The starting design was a nanobody that sat against a bacterial RelE/StbE replicon stabilization toxin, engaging it with all three complementarity-determining loops (CDRs) and part of the framework.

Target sequence: MTWTVEWDDRARRELRQLDQQVQRDVLKYFSGRIATGKDPRSFGKPLQHELQGLWRYRIGNYRAICHIDNDHLVVLVVAIGHRRQVYQ

Starting nanobody: QVQLVESGGGSVQAGGSLRLSCAASGVTDRILYMGWFRQAPGKQREFVAAILWVGGITYYADSVKGRFTITRDNAKNTMYLQMDSLKPEDTAVYYCNALLANRDATVTNYWGQGTQVTVSS

This is the structural model for those sequences.
Amino acid sequence: MTWTVEWDDRARRELRQLDQQVQRDVLKYFSGRIATGKDPRSFGKPLQHELQGLWRYRIGNYRAICHIDNDHLVVLVVAIGHRRQVYQ
Amino acid sequence: QVQLVESGGGSVQAGGSLRLSCAASGVTDRILYMGWFRQAPGKQREFVAAILWVGGITYYADSVKGRFTITRDNAKNTMYLQMDSLKPEDTAVYYCNALLANRDATVTNYWGQGTQVTVSS
């Protein structure tokens, strides 16, 4: 079984506002890691311990927020943006 | 700015039911999650239930599974907690909680003022 990456409509618009090289880097980040069959939770961090489905990912100076649907093997990107601070 | 307003608290006998509501106003960022926490006198605040805004997936603390049901109304930015088969141990102040993400994917945590739920034996 292979995980798929999907983009919420607003997150897709956020992605399109980034430089083209950043867009490619972000897309490659998810496709490269998901293509190996790894659990997406193995390379991200949960937003809260009590929440099982919201995860954050660091991609260079950018951060993605994802909802992970384990039942359908979907990583849904719900937000992406530039972050200059190391931690939130 | 963002305000979370709880309602629906009150007093009820054990075995009874209450329905809590939390309305979010002033929301300009993206809601990721809304949920309920509770705090009894002398205890730490504990998680009760949550709903992810995208997809509507729900989570429950073990102590409330099967008795509480969380739902949402996206059009109203409002979530509900149906509390059935209430026990004296459910007595607490219930707080609405929301996680919002801005354009930079920075997540901010918001809390309501709380609503009292009292369950008498």
């Amino acid at each position: 079984m292979t995980w798929t990456v999907e983009w919420d409509d607003r997150a897709r618009r956020e992605l399109r506002q980034l430089d083209q090289q950043v867009q490619r880097d972000v897309l490659k980040y998810f496709s490269g890691r998901i293509a190996t069959g790894k659990d997406p939770r193995s390379f991200g961090k949960p937003l809260q311990h009590e929440l099982q489905g919201l995860w954050r990912y660091r991609i260079g100076n950018y951060r993605a927020i994802c909802h992970i649907d384990n039942d359908h093997l979907v990583v849904l990107v719900v937000a992406i943006g530039h972050r200059r601070q190391v931690y939130q | 700015q963002v305000q979370l307003v709880e309602s629906g608290g009150g007093s009820v006998q054990a075995g009874g039911s209450l329905r809590l509501s939390c309305a979010a106003s002033g929301v300009t960022d993206r809601i990721l999650y809304m949920g309920w926490f509770r705090q009894a006198p002398g205890k730490q605040r504990e998680f009760v239930a949550a709903i992810l805004w995208v997809g509507g997936i729900t989570y429950y603390a073990d102590s409330v599974k099967g008795r509480f049901t969380i739902t949402r109304d996206n059009a109203k930015n409002t979530m509900y907690l149906q509390m059935d088969s209430l026990k004296p141990e459910d007595t607490a102040v219930y707080y609405c909680n929301a996680l919002l993400a801005n354009r930079d994917a920075t997540v901010t945590n918001y809390w309501g003022q709380g609503t009292q739920v009292t369950v008498s034996s």

Residues are numbered sequentially along each chain, not by an antibody scheme. In CDR1, Arg30 lay against the like-charged target Arg10 and hydrogen-bonded to the backbone of target Val78, while Leu32 and Tyr33 covered the target's nonpolar Leu51, Leu54 and Ile65. In CDR2, Leu52, Val54 and Ile57 spread over target Leu54, His67 and Val78. In CDR3, Ala105 met target Arg63 and Ile80, and Val107 met target Leu47. Framework Phe37 rested on target Glu50.

All structures and binding outcomes here were computed, not measured. Each step modified the best design so far, and only predicted improvements were carried forward.

## Step 1: positions 57 and 106

The change was Ile57→Ser/Thr106→Tyr, and the predicted verdict was neutral for binding. Serine gave up most of isoleucine's packing against target His67, while tyrosine, like threonine before it, only grazed target Arg63. The contact at position 57 seemed dispensable, and the added ring found no close partner.

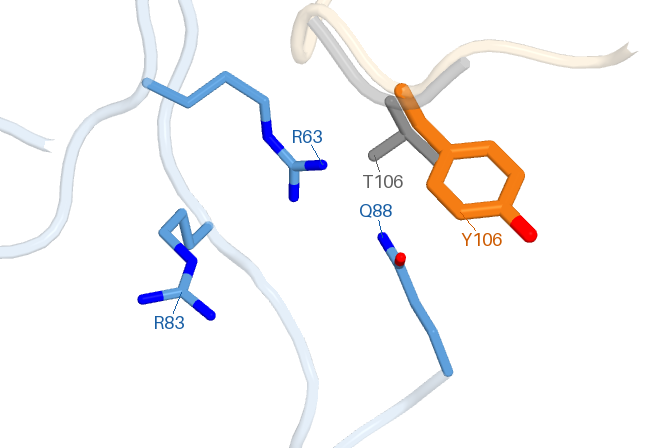
Thr106→Tyr near target Arg63, Arg83 and Gln88, with the old side chain gray, the new one orange and target residues blue. The close-ups each come from a single predicted structure, whose polar contacts are dashed; the text follows the consensus of the predictions, so the two can differ.

## Step 2: positions 32 and 105

For the binder carrying Leu32→Met/Ala105→Tyr, predicted association was disfavored relative to the starting design. Leu32 had rested on target Ile65, and Ala105 on target Arg63 and Ile80. The variant could not be placed reliably, so its contacts were unknown. Tyrosine may have been too bulky for the space alanine occupied, although methionine could also have been responsible.

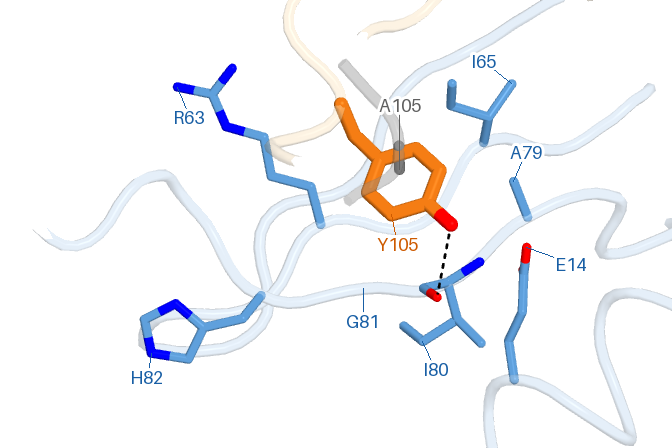
Ala105→Tyr among target Arg63, Ile65 and Ile80.

## Step 3: positions 33 and 59

With Tyr33→Leu/Tyr59→Leu introduced, predicted affinity fell sharply. Tyr33 had covered target Leu51 and Leu54, whereas Tyr59 in CDR2 had only brushed target Gln52 and Gly53. No dependable pose emerged once both rings were gone, so the loss could not be traced to either site.

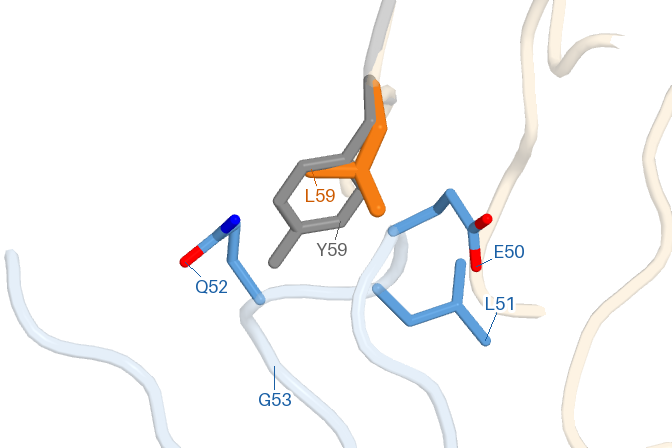
Tyr59→Leu near target Leu51, Gln52 and Gly53, with the variant laid onto the earlier design's pose.

## Step 4: positions 33 and 53

Tyr33→Ala/Trp53→Arg amounted to a predicted gain for binding and was carried forward. Trp53 in CDR2 had lacked a steady partner, but arginine formed a salt bridge with target Asp8. Ala33 surrendered most of tyrosine's packing. Elsewhere, the backbone of binder Asp104 gained a hydrogen bond to target Arg63, and binder Arg30 lost its bond to target Val78. The new charge pair plausibly outweighed the losses, though neither substitution was tested alone.

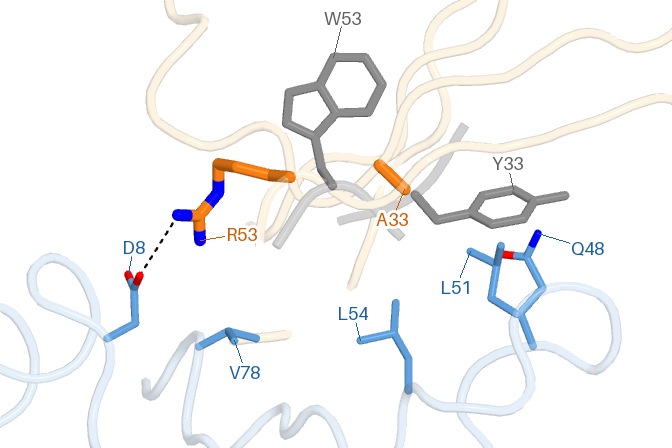
Tyr33→Ala/Trp53→Arg with target Asp8, Leu51 and Leu54.

## Step 5: positions 53 and 99

The Arg53→Leu/Leu99→Ile variant was predicted to bind worse. Uncharged Leu53 could not maintain the salt bridge to target Asp8 and found no other lasting contact. In CDR3, Ile99 settled against target Leu51, which leucine had only skimmed. That added nonpolar contact apparently did not repay the lost charge pair.

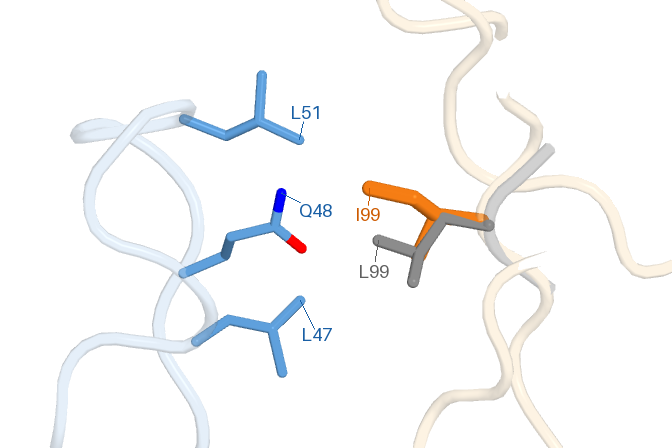
Leu99→Ile beside target Leu47, Gln48 and Leu51.

## Step 6: positions 29 and 103

As for Asp29→Glu/Arg103→Lys, predicted binding stayed where it was, and the pair was not kept. Glu29 in CDR1 made a backbone hydrogen bond to target Arg10, which aspartate had scarcely reached. Lys103 in CDR3 remained as loosely associated with target Ile80, Gly81 and His82 as arginine had been. Preserving charge at lightly engaged positions seemed to matter little.

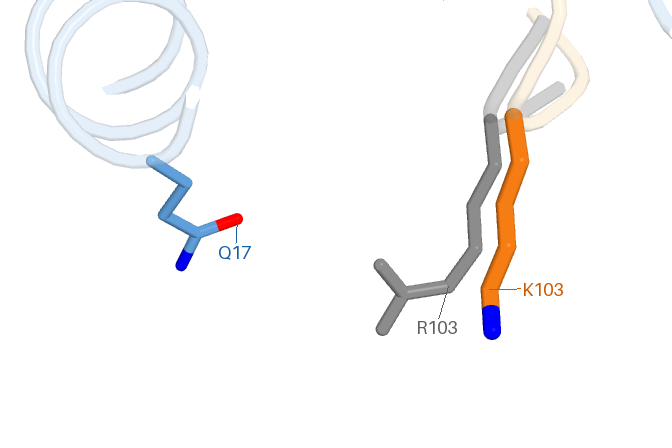
Arg103→Lys shown with target Gln17.

## Step 7: positions 57 and 105

The substitutions were Ile57→Val/Ala105→Gly, and the computed verdict was neutral. Valine drew back from target His67, and glycine lost alanine's close fit against target Arg63, Ile65 and Ile80. Both positions appeared to tolerate a smaller residue, but the best design so far was unchanged.

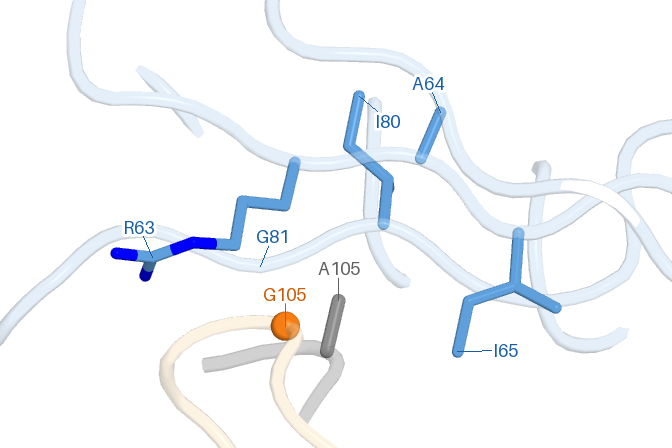
Ala105→Gly near target Arg63, Ile65, Ile80 and Gly81.

## Step 8: positions 55 and 104

For the binder carrying Gly55→Asn/Asp104→Asn, predicted association was favored, making it the best design so far. Asn55 gained only a glancing contact with target His67. Asn104 gave up aspartate's salt bridge to target Arg63 but kept the backbone hydrogen bond to it. It also bonded to the backbone of target Arg83 and lay against target Arg83 and Gln85, while binder Asn102 came to rest on target Tyr87.

An amide can donate hydrogen bonds as well as accept them, which may have suited the target's C-terminal backbone better than a carboxylate did. A contribution from Asn55 could not be excluded.

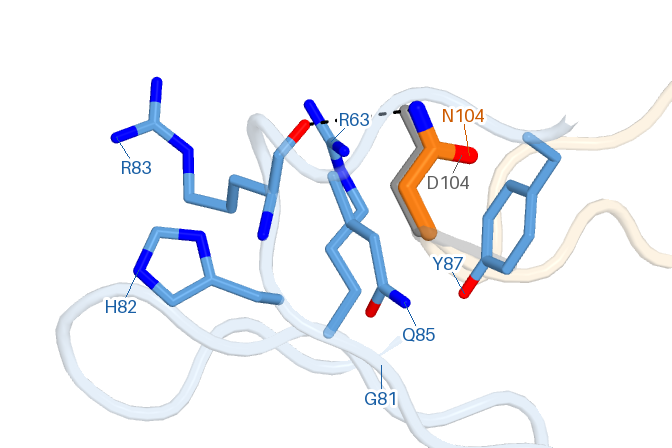
Asp104→Asn with target Arg63, Arg83, Gln85 and Tyr87.

## Step 9: positions 55 and 99

With Asn55→Asp/Leu99→Gly introduced, modelled affinity fell steeply. Asp55 lost the light touch on target His67, and Gly99 lost leucine's packing against target Gln48. Other contacts shifted: binder Asp29 gained a salt bridge to target Arg10, but binder Phe47 and Leu52 came away from target Glu50 and Leu54, respectively. Glycine may have loosened the base of CDR3, although the new charge at position 55 was another possible cause.

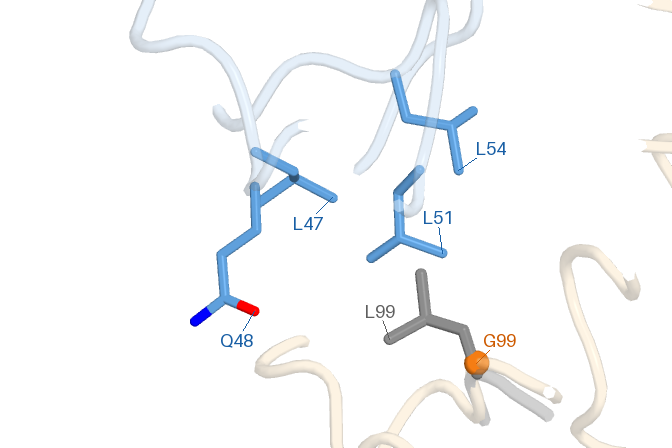
Leu99→Gly beside target Leu47, Gln48, Leu51 and Leu54.

## Step 10: positions 53 and 99

Arg53→Ser/Leu99→Pro represented a large predicted loss for binding. Serine removed the salt bridge to target Asp8, and proline lay against target Leu51 instead of Gln48. Binder Asn104 also lost its backbone bond to target Arg63. The missing charge pair echoed step 5, and proline's restricted backbone may additionally have distorted CDR3.

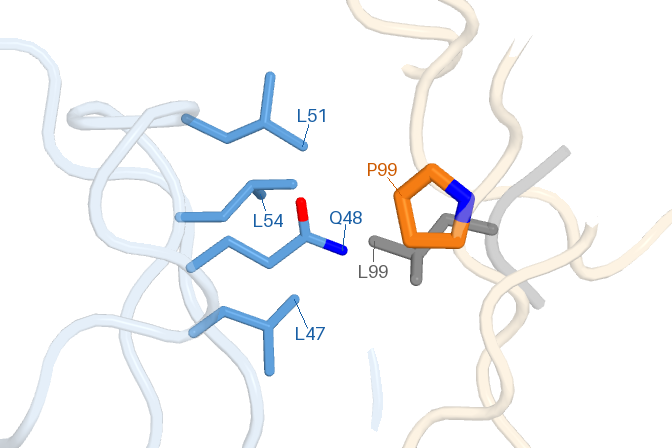
Leu99→Pro beside target Leu47, Gln48, Leu51 and Leu54.

## Step 11: positions 104 and 106

The Asn104→Asp/Thr106→Met variant was computed to bind worse. Methionine leaned on target Arg63 as threonine had. Asp104 lay against target Arg83 and Arg84 without asparagine's hydrogen bonds, and binder Asn102 left target Tyr87. Even among arginines, a negative charge seemed a poor exchange for the amide.

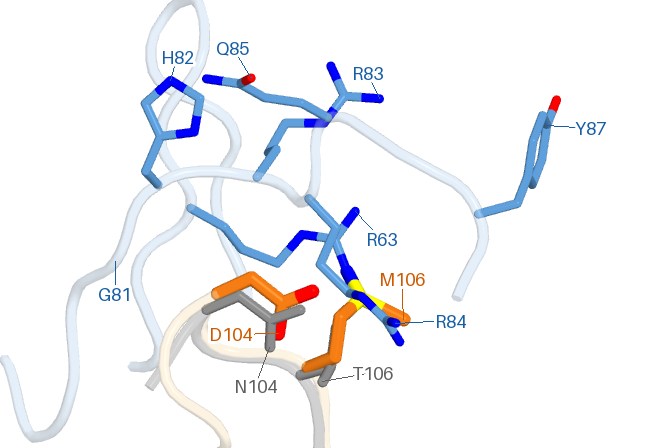
Asn104→Asp/Thr106→Met near target Arg63, Arg83, Arg84 and Tyr87.

## Step 12: positions 103 and 104

When it came to Arg103→Ser/Asn104→Tyr, predicted binding got worse. Serine lost arginine's packing against target Tyr87. Tyr104 met target His82 and Arg84 but made none of asparagine's hydrogen bonds, while binder Thr106 traded its packing on target Arg63 for a hydrogen bond. Aromatic bulk apparently could not replace the earlier fit along the target's C-terminal segment.

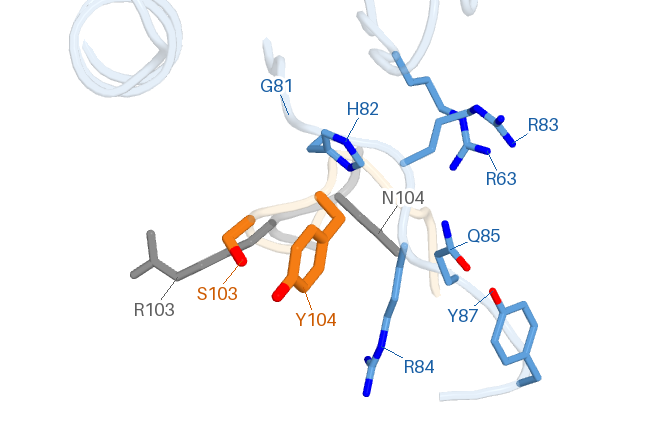
Arg103→Ser/Asn104→Tyr near target His82, Arg84 and Tyr87.

## Step 13: positions 102 and 107

The change was Asn102→Asp/Val107→Thr, and the predicted verdict was stabilizing for binding, so both were retained. The local contacts did not explain this: Asp102 lost asparagine's contact with target Tyr87, and Thr107 sat on target Leu47 just as valine had.

Nearby, binder Asn104 gained packing against target His82 and a hydrogen bond to its backbone, and the backbone of binder Ala105 bonded to target Arg63. Some packing against target Gln85 and Arg63 disappeared. The benefit may have come indirectly, through a reseating of CDR3.

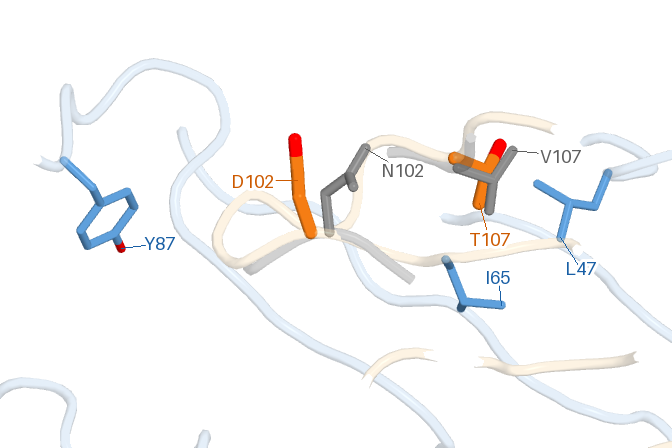
Asn102→Asp/Val107→Thr with target Leu47, Ile65 and Tyr87.

## Step 14: positions 59 and 104

For the binder carrying Tyr59→Asn/Asn104→Ala, predicted association was strongly disfavored. Asn59 lost the ring's contact with target Leu51. Ala104 kept its backbone bond to target Arg63, but lost the bonds to the backbone of target His82 and Gln85 along with the surrounding packing. Either loss could have been costly, and new contacts from binder Ala33 and Leu99 to target Leu51 evidently did not compensate.

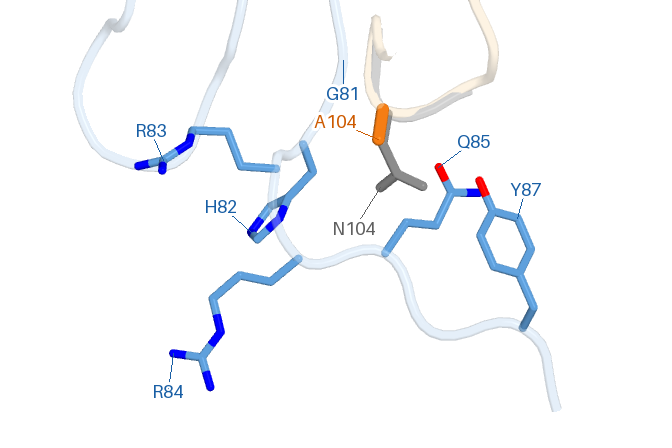
Asn104→Ala among target His82, Arg83, Gln85 and Tyr87.

## Step 15: positions 29 and 109

With Asp29→Pro/Asn109→Arg introduced, predicted affinity dropped greatly. The substituted sites offered no clear reason. Pro29 kept the backbone bond to target Arg10, and Arg109 in CDR3 kept the hydrogen bond to target Gln48 while adding a salt bridge to target Glu50. However, binder Arg103 left target Tyr87, and binder Asn104 lost contacts with target Arg83 and Gln85, suggesting that the cost arose at a distance.

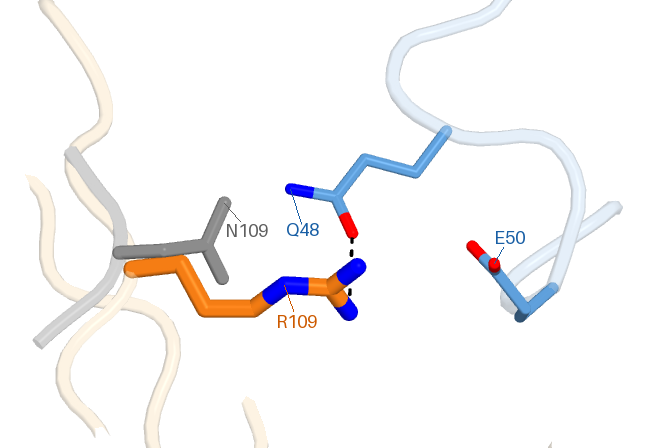
Asn109→Arg beside target Gln48 and Glu50.

## Step 16: positions 54 and 104

Val54→Ile/Asn104→Asp came out as a heavy loss for computed binding. Isoleucine preserved valine's contacts with target Asp8, Leu76 and Val78. Aspartate lost asparagine's hydrogen bonds and packing, and merely grazed target Arg63, Gly81 and His82. Its neighbors suffered too, as Arg103 left target Tyr87 and Ala105 lost its bond to target Arg63. As in step 11, position 104 was the likelier cause.

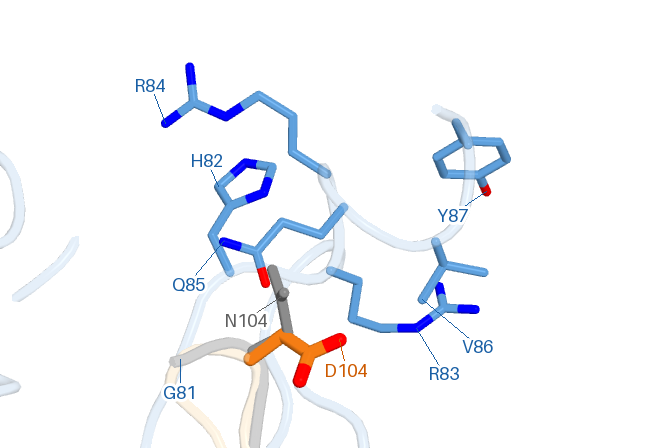
Asn104→Asp among target Gly81, His82, Gln85 and Tyr87.

## Step 17: positions 32 and 53

The Leu32→Val/Arg53→Tyr variant was predicted to bind far worse. The shorter valine no longer reached target Ile65, and tyrosine offered nothing in place of the salt bridge to target Asp8. In CDR3, Arg103 lost target Tyr87, and Asn104 lost its bonds to target Arg63 and Gln85. Removing a nonpolar contact and a charge pair together may have unsettled the wider interface.

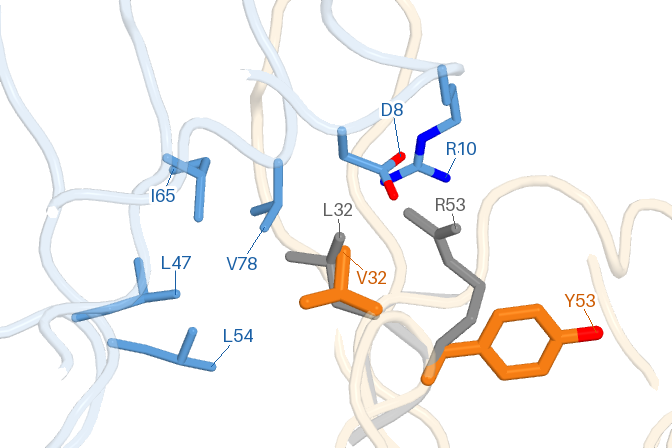
Leu32→Val/Arg53→Tyr with target Asp8, Arg10, Leu54 and Ile65.

## Step 18: positions 31 and 103

As for Ile31→Leu/Arg103→Lys, predicted binding got worse. Leu31 lost a faint contact with target Arg10, and neighboring Arg30 lost a salt bridge to target Glu14. Lysine did not reproduce arginine's packing against target Tyr87, and binder Asn104 no longer pressed on target His82 and Arg83. Lysine had been tolerated in step 6, before Arg103 engaged that tyrosine, so either the context had changed or Leu31 carried the cost.

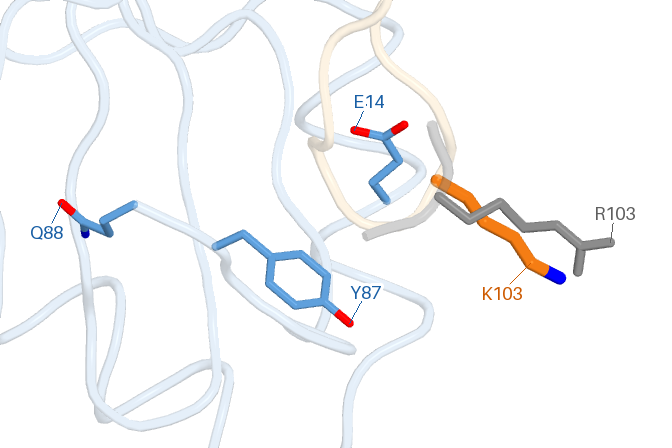
Arg103→Lys near target Glu14, Tyr87 and Gln88.

## The resulting design

The best design overall came from step 13 and was predicted to bind far better than the start. It carried Tyr33→Ala/Trp53→Arg/Gly55→Asn/Asn102→Asp/Asp104→Asn/Val107→Thr.

Final nanobody: QVQLVESGGGSVQAGGSLRLSCAASGVTDRILAMGWFRQAPGKQREFVAAILRVNGITYYADSVKGRFTITRDNAKNTMYLQMDSLKPEDTAVYYCNALLADRNATTTNYWGQGTQVTVSS

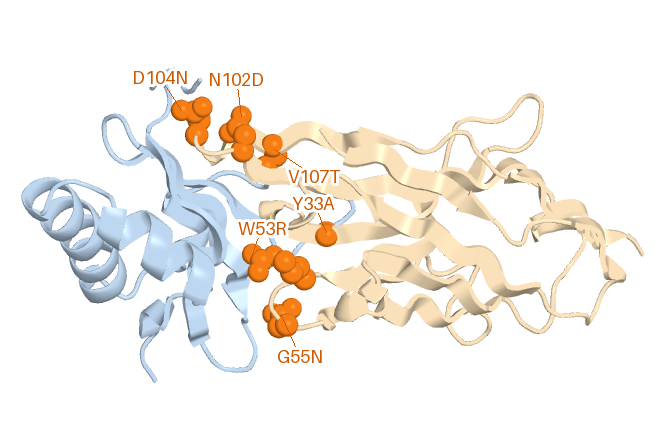
The whole final complex, with the target pale blue, the binder pale orange and side chains that differ from the start as orange spheres.

## What the predictions favored

Because substitutions came in pairs, preferences at single positions remained inferences. The most consistent were for arginine at binder position 53, opposite target Asp8, and for a neutral amide at 104, hydrogen-bonding to the backbone of target His82 and Gln85. Around Asn104, the favored arrangement placed Arg103 on target Tyr87, a small residue at 105, and hydrogen bonds from CDR3 to target Arg63.

Nonpolar and aromatic side chains supported these contacts: Leu32 on target Ile65, Leu52 on target Leu54 and His67, Val54 on target Leu76 and Val78, Tyr59 on target Leu51, and framework Phe37 and Phe47 on target Glu50. Position 57 tolerated smaller residues, and the ring at 33 was dispensable alongside Arg53.

The predictions disfavored every pair that replaced Arg53 or Asn104, as well as those that replaced Leu32, Tyr59 or Leu99. They also argued against bulk at 105, against choosing aspartate at 104 simply because target arginines lay nearby, and against accepting a new salt bridge elsewhere when CDR3 lost its hold on the target's C-terminal segment.